# Reshaping an antibody interface against the Fes SH2 domain

The target is the SH2 domain of human tyrosine-protein kinase Fes/Fps: WYHGAIPRAEVAELLVHSGDFLVRESQGKQEYVLSVLWDGLPRHFIIQSLDNLYRLEGEGFPSIPLLIDHLLSTQQPLTKKSGVVLHRAV

The starting binder is an antibody Fv: VH: QVQLVQSGAEVKKPGSSVKVSCKASGYTFTDHNIHWVRQAPGQGLEWMGIIDPEDGDTYYNQRFKGRVTITADESTSTAYMELSSLRSEDTAVYYCARSNLLANALDYWGQGTLVTVSS VL: DIVMTQTPLSLSVTPGQPASISCRSSQSLVLSAGETFLHWYLQKPGQSPQLLIYKASDRFSGVPDRFSGSGSGTDFTLKISRVEAEDVGVYYCMQSYSRPPTFGQGTKLEIK

Predicted structure:
Amino acid sequence: WYHGAIPRAEVAELLVHSGDFLVRESQGKQEYVLSVLWDGLPRHFIIQSLDNLYRLEGEGFPSIPLLIDHLLSTQQPLTKKSGVVLHRAV
Amino acid sequence: QVQLVQSGAEVKKPGSSVKVSCKASGYTFTDHNIHWVRQAPGQGLEWMGIIDPEDGDTYYNQRFKGRVTITADESTSTAYMELSSLRSEDTAVYYCARSNLLANALDYWGQGTLVTVSS
Amino acid sequence: DIVMTQTPLSLSVTPGQPASISCRSSQSLVLSAGETFLHWYLQKPGQSPQLLIYKASDRFSGVPDRFSGSGSGTDFTLKISRVEAEDVGVYYCMQSYSRPPTFGQGTKLEIK
């Protein structure tokens, strides 16, 4: 599911179904971005990196793979507001 | 109360363009995507495209790609759909509708705008 | 595109009797967690469509409990336990799983 530094525009062509996702690097900022198709459009979540932990809104994980595994296994929304749920790595 | 109010009916000639507005009220405009759906007389519903008003991102049904442009003006809480190179088969009622990001359903719809294309 | 097929295309019902409308998708609409991207709308004569059921079985706010939805995978059903005069119109199913979103052809419900 990791796609390196692909442009944001290319993400839209890789995500086909609701809940399809990938992880990429943001261009020029060396930040990781979780991109998920939801409600017909890609949604982009910056993965926060602080104190050697990776997180979206709350819980921190020692690695991005662990963060992704948690979101997949629990099927919990990525944020309170959106209801976005990860389904399939592209 | 959530409300989507569309611009009035239009009569157009083939080859021209039409731009339909959809003014939203009763909610935070940038919190929900806006879809456009049309319905030819006596026919079913056909999905045209979507916009996220927060960043202006769009996706269009390939049947209309190249002829449809969807925009949003956050300052007026208004979405727009423009259909160019009009043909007689574009005669339809055009609807805007709001999606619920929790359900991905179209929970509130505008009243519809009849666009008639005739020579 | 995912093709949505509704049956019947029309039905005529005596008031107070039940009605059932079927919707079949060309692909599964269910996520691994059981989330279902299938929704039902009613378009009353001269009106815009209105949401009835979302996620196959959840009633939208203000929708009477005589409306219910069920199904999973590719087969979905909308049921009206007791049809009333105000229920006349055209019913559409819609999938929001794959883009573009697509609608069924519609089912026209009339009162005898």

HC and LC mark the antibody's heavy and light chains, and residues without either label belong to the target. Numbering is sequential along each chain. Every structure and binding effect here is computed, not measured.

The site centres on W38 and D39. The HC loops surround D39 and reach out to R8 and K81, while the LC loops meet H17, S18, W38, Q75 and H87. Each mutant is built from and compared with the reference, the best design so far.

## 1. HC I50F + HC S99K

HC I50 rests against D39 and L41, and HC S99 hydrogen-bonds to D39. The bottom line is much poorer predicted binding, so the starting design remains the reference.

No reliable pose emerges. Lysine might seem a natural partner for aspartate, but both replacements add bulk and may crowd D39.

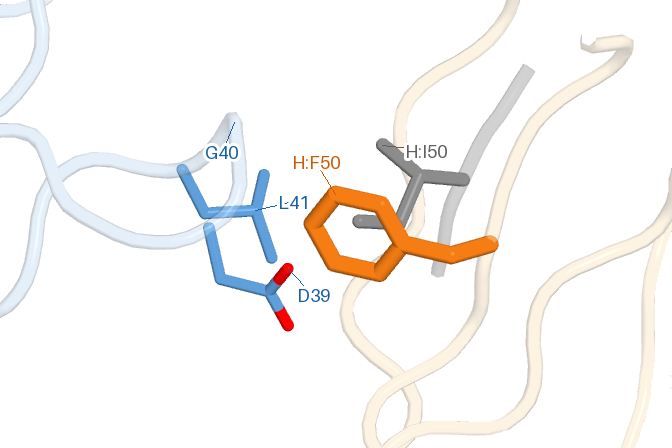
HC I50F beside D39, G40 and L41, with the old side chain gray, the new one orange and target residues blue. Each close-up shows one of several predicted models, with close polar atoms joined by dashes; the discussion ignores those that don't recur across predictions.

## 2. HC N100S + LC A33N

HC N100 has no consistent target contact, while LC A33 lies against Q75. This mutant is predicted to bind better than the reference and takes its place.

HC S100 also lacks a lasting contact. LC N33 keeps the packing and adds a backbone hydrogen bond to Q75. That may anchor CDR-L1, though either replacement could supply the gain.

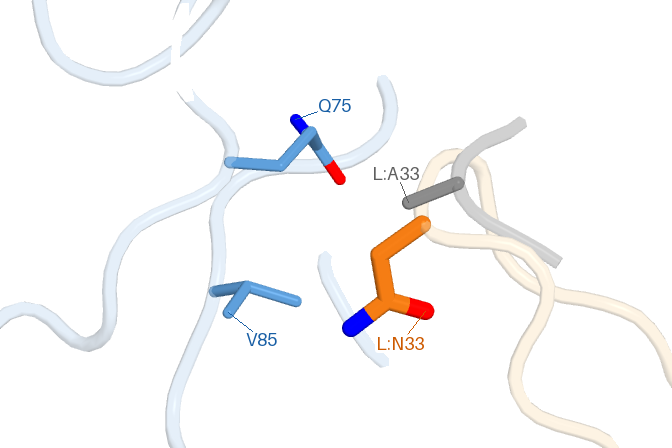
LC A33N with Q75 and V85.

## 3. HC D55S + LC F37L

HC D55 forms a salt bridge with R8, and LC F37 leans on W38. Incorporating the pair is expected to reduce affinity, so it is dropped.

HC S55 only grazes R8, and LC L37 leaves W38, just brushing S18. Neutral serine cannot replace the charge pairing, a plausible cost that new CDR-L1 packing apparently fails to repay.

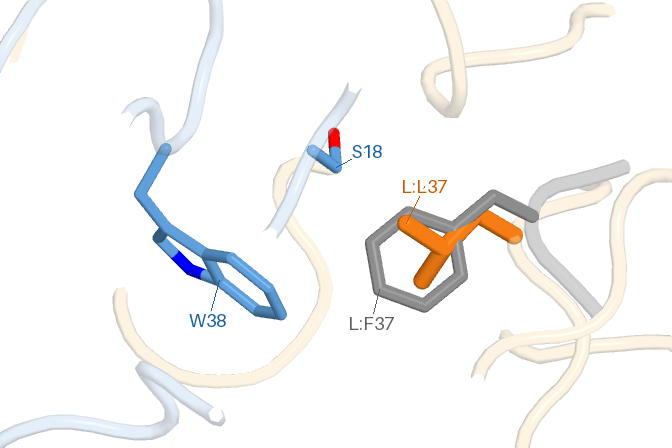
LC F37L with S18 and W38.

## 4. LC L31Y + LC Y97S

LC L31 packs against W38. LC Y97 covers H17, hydrogen-bonds to H87 and holds S18 through its backbone. With these replacements, predicted affinity falls, and the reference stands.

LC Y31 contacts H17 instead of W38, LC S97 retains only a backbone bond with S18, and LC S32 loses its bonds to H87. Serine is probably too small to cover this patch, although the departure from W38 may also matter.

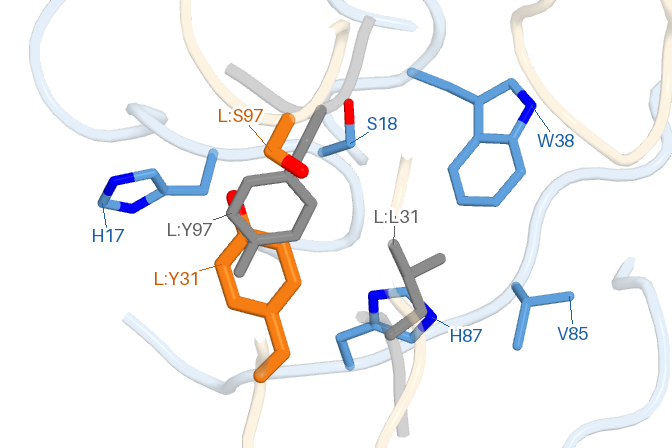
LC L31Y + LC Y97S among H17, S18, W38, V85 and H87.

## 5. HC N104H + LC Y97S

HC N104, in CDR-H3, sits against D39, while LC Y97 touches H17, S18 and H87. The pair makes modelled binding weaker and is discarded.

HC H104 hydrogen-bonds to S18, W38 and the D39 backbone. However, LC S97 again gives up H17 and H87, LC L31 leaves W38, and LC S32 releases H87. The new polar contacts seem insufficient to offset these losses.

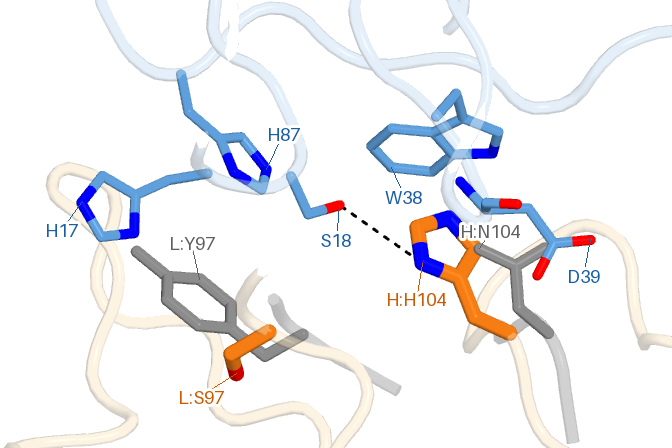
HC N104H + LC Y97S among H17, S18, W38, D39 and H87.

## 6. HC L101M + LC S98L

HC L101 skims W38, K81 and G83, and LC S98 hydrogen-bonds to H17. The computed verdict is probably poorer binding, so the reference is retained.

HC M101 remains in marginal contact, while LC L98 packs against V16 and H17. Trading a hydrogen bond for nonpolar contact may suit this histidine poorly.

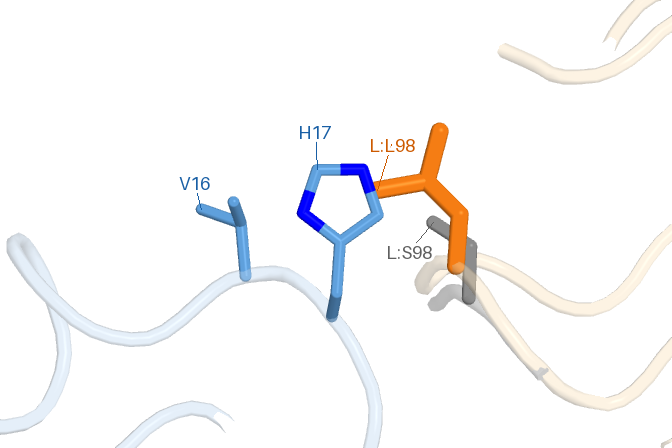
LC S98L with V16 and H17.

## 7. HC T58F + HC N104Y

HC T58 hardly reaches L41, and HC N104 contacts D39. The mutant is predicted to bind less well than the reference and is set aside.

HC F58 adds little contact. HC Y104 packs against S18, W38 and D39 and bonds to the target backbone, but LC L31 loses W38 and LC S32 loses H87. As with histidine, a rigid ring here may displace CDR-L1.

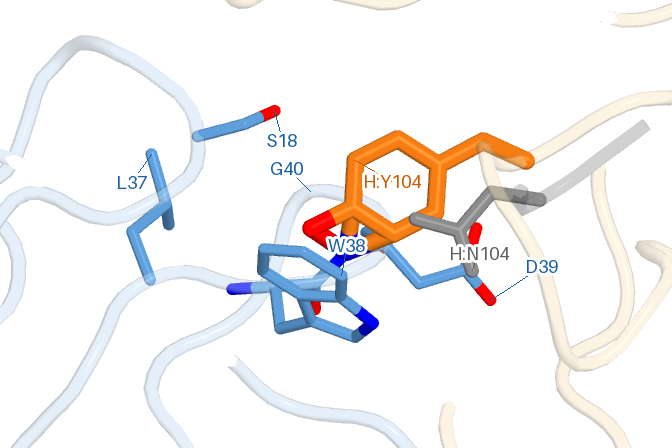
HC N104Y among S18, L37, W38, D39 and G40.

## 8. HC H35I + LC S32N

HC H35 hydrogen-bonds to D39, and LC S32 to H87. Incorporating both replacements is expected to leave affinity about the same, and neither is kept.

HC I35 loses touch with the target, whereas LC N32 packs against Q75 and H87 and adds a bond to the H87 backbone. A loss and a gain may cancel, or both may be minor.

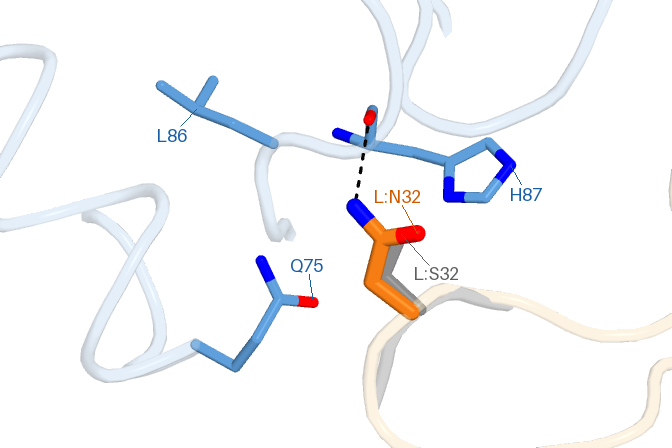
LC S32N with Q75, L86 and H87.

## 9. HC H35R + LC Y97M

HC H35 bonds to D39, while LC Y97 spans H17, S18 and H87. With this pair, predicted affinity stays roughly where it was, leaving the reference in place.

HC R35 forms a salt bridge with D39. LC M97 keeps the backbone bonds to S18 but loses H17 and H87, and LC N33 loses its bond to Q75. These losses may offset the charge pairing.

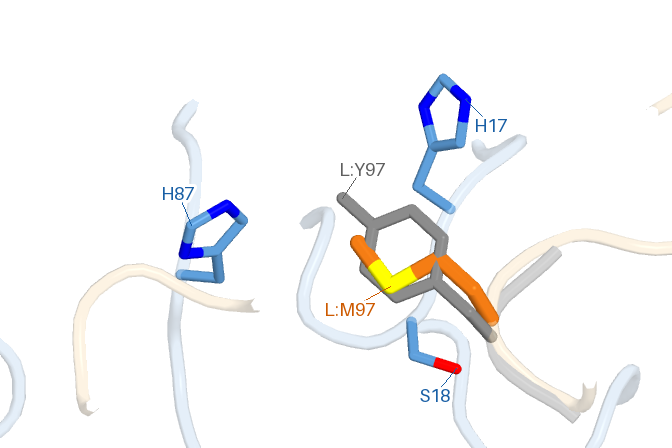
LC Y97M with H17, S18 and H87.

## 10. HC S99H + LC S98V

Both serines make hydrogen bonds, HC S99 to D39 and LC S98 to H17. Replacing them makes computed binding far weaker, so both stay.

The complex cannot be modelled with confidence. Histidine, like lysine, may be too large beside D39, and valine has no hydroxyl to offer H17.

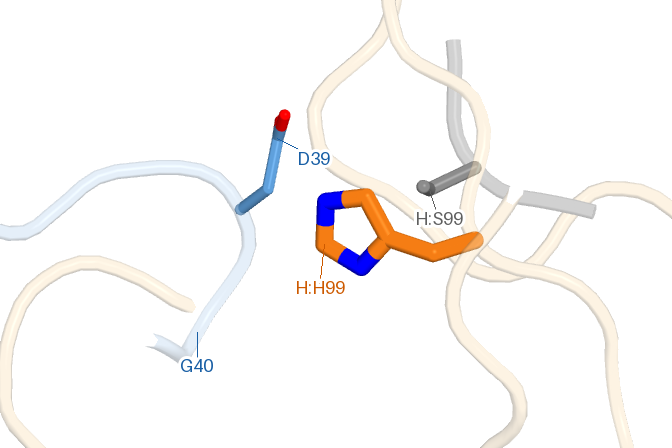
HC S99H with D39 and G40.

## 11. HC L102E + LC S98K

HC L102 lightly touches W38, S82 and G83, and LC S98 bonds to H17. The upshot is much poorer predicted binding, and the pair is rejected.

There is no dependable pose to explain this. Either new charge might have to shed water without finding an oppositely charged partner.

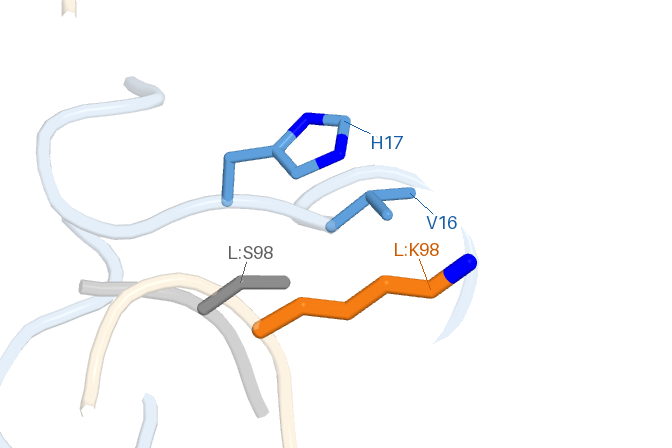
LC S98K with V16 and H17.

## 12. HC N104M + LC Y97F

HC N104 rests on D39, while LC Y97 packs against H17 and bonds to S18 and H87. This mutant is predicted to bind slightly better and becomes the reference.

HC M104 packs against both W38 and D39. LC F97 loses the H87 bond but keeps H17 and S18. Flexible methionine may fit the tryptophan without displacing CDR-L1, while phenylalanine preserves the aromatic cover. Their contributions cannot be separated.

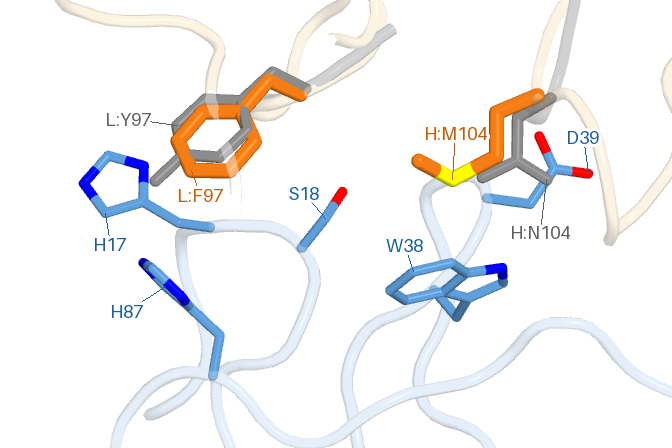
HC N104M + LC Y97F among H17, S18, W38, D39 and H87.

## 13. HC N33E + HC D52M

HC N33 hydrogen-bonds to the side chain and backbone of D39, and HC D52 grazes L41. Incorporating these replacements is expected to reduce affinity sharply, so the reference is unchanged.

No convincing bound arrangement is found. Repulsion between the new glutamate and D39 is a likely cause, though the methionine may contribute.

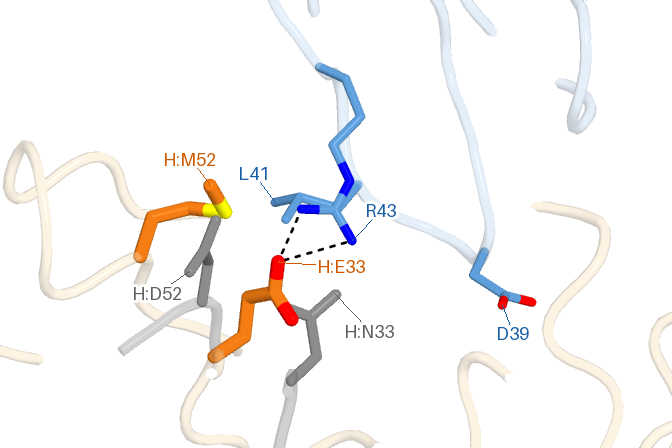
HC N33E + HC D52M with D39, L41 and R43.

## 14. LC S32L + LC F37L

LC S32 touches Q75 and bonds to H87, while LC F37 lies against W38. With this pair, predicted affinity rises, and both replacements enter the reference.

LC L32 packs against Q75 and H87, keeping its backbone bond to H87, and LC F97 now rests on H87 too. LC L37 again makes scant contact. Since LC F37L also appears in weaker mutant 3, the packing of LC L32 is the likelier benefit, although the backgrounds differ.

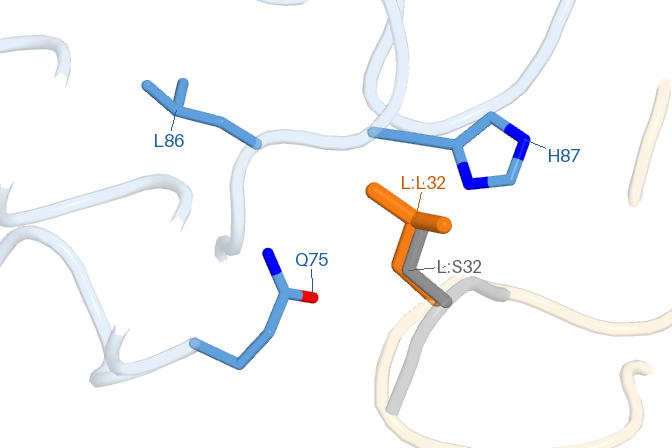
LC S32L with Q75, L86 and H87.

## 15. HC I50N + LC V30H

HC I50 packs against L41, and LC V30 just reaches H87. The replacements make modelled binding weaker and are not kept.

HC N50 still touches L41 and bonds to the D39 backbone, while LC H30 stays peripheral. Elsewhere, HC L101 loses packing against W38 and R43, and LC L31 against H87. The added hydrogen bonding may not repay the lost nonpolar contact.

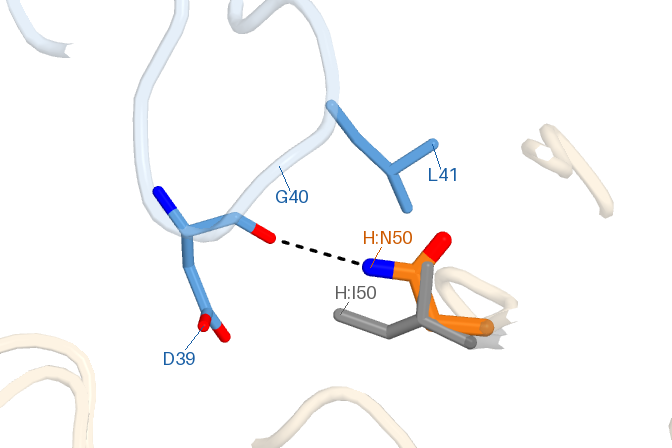
HC I50N with D39, G40 and L41.

## The resulting design and its lessons

The best design overall is mutant 14: VH: QVQLVQSGAEVKKPGSSVKVSCKASGYTFTDHNIHWVRQAPGQGLEWMGIIDPEDGDTYYNQRFKGRVTITADESTSTAYMELSSLRSEDTAVYYCARSSLLAMALDYWGQGTLVTVSS VL: DIVMTQTPLSLSVTPGQPASISCRSSQSLVLLNGETLLHWYLQKPGQSPQLLIYKASDRFSGVPDRFSGSGSGTDFTLKISRVEAEDVGVYYCMQSFSRPPTFGQGTKLEIK

It carries HC N100S + HC N104M + LC S32L + LC A33N + LC F37L + LC Y97F. It is predicted to bind far better than the starting antibody, with moderate confidence in the modelled interface.

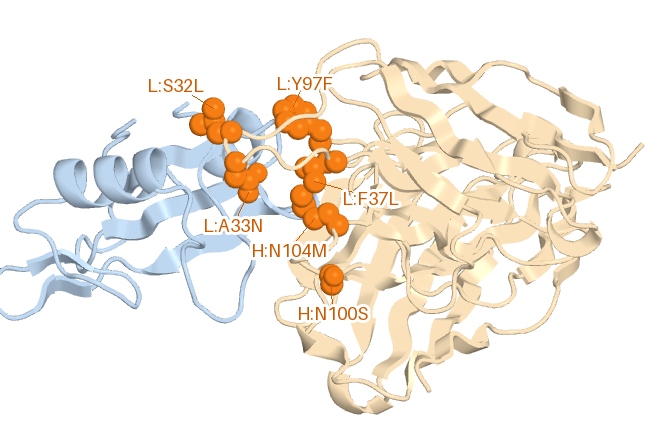
The whole final complex, with the target pale blue, the binder pale orange and side chains that differ from the start as orange spheres.

Because the replacements come in pairs, preferences at single positions are inferences. Around D39, the predictions favor compact, neutral hydrogen-bond donors at HC N33 and HC S99. Around W38, they favor nonpolar side chains without rings at HC L101, HC M104 and LC L31, with HC I50 covering nearby L41.

At H17 and S18, they favor an aromatic LC F97 beside a small, polar LC S98. Backbone bonds from LC S96 and LC F97 hold S18, while LC R99 bonds to the backbone of A12 and G40. At Q75 and H87, they favor LC L32 and LC N33, which combine packing with backbone hydrogen bonds.

The predictions argue against bulk at HC S99, an acid facing D39, new charges at HC L102 or LC S98, and removing the HC D55 charge near R8. They also disfavor rings at HC position 104, whose extra contacts come with a looser CDR-L1 hold on W38 and H87.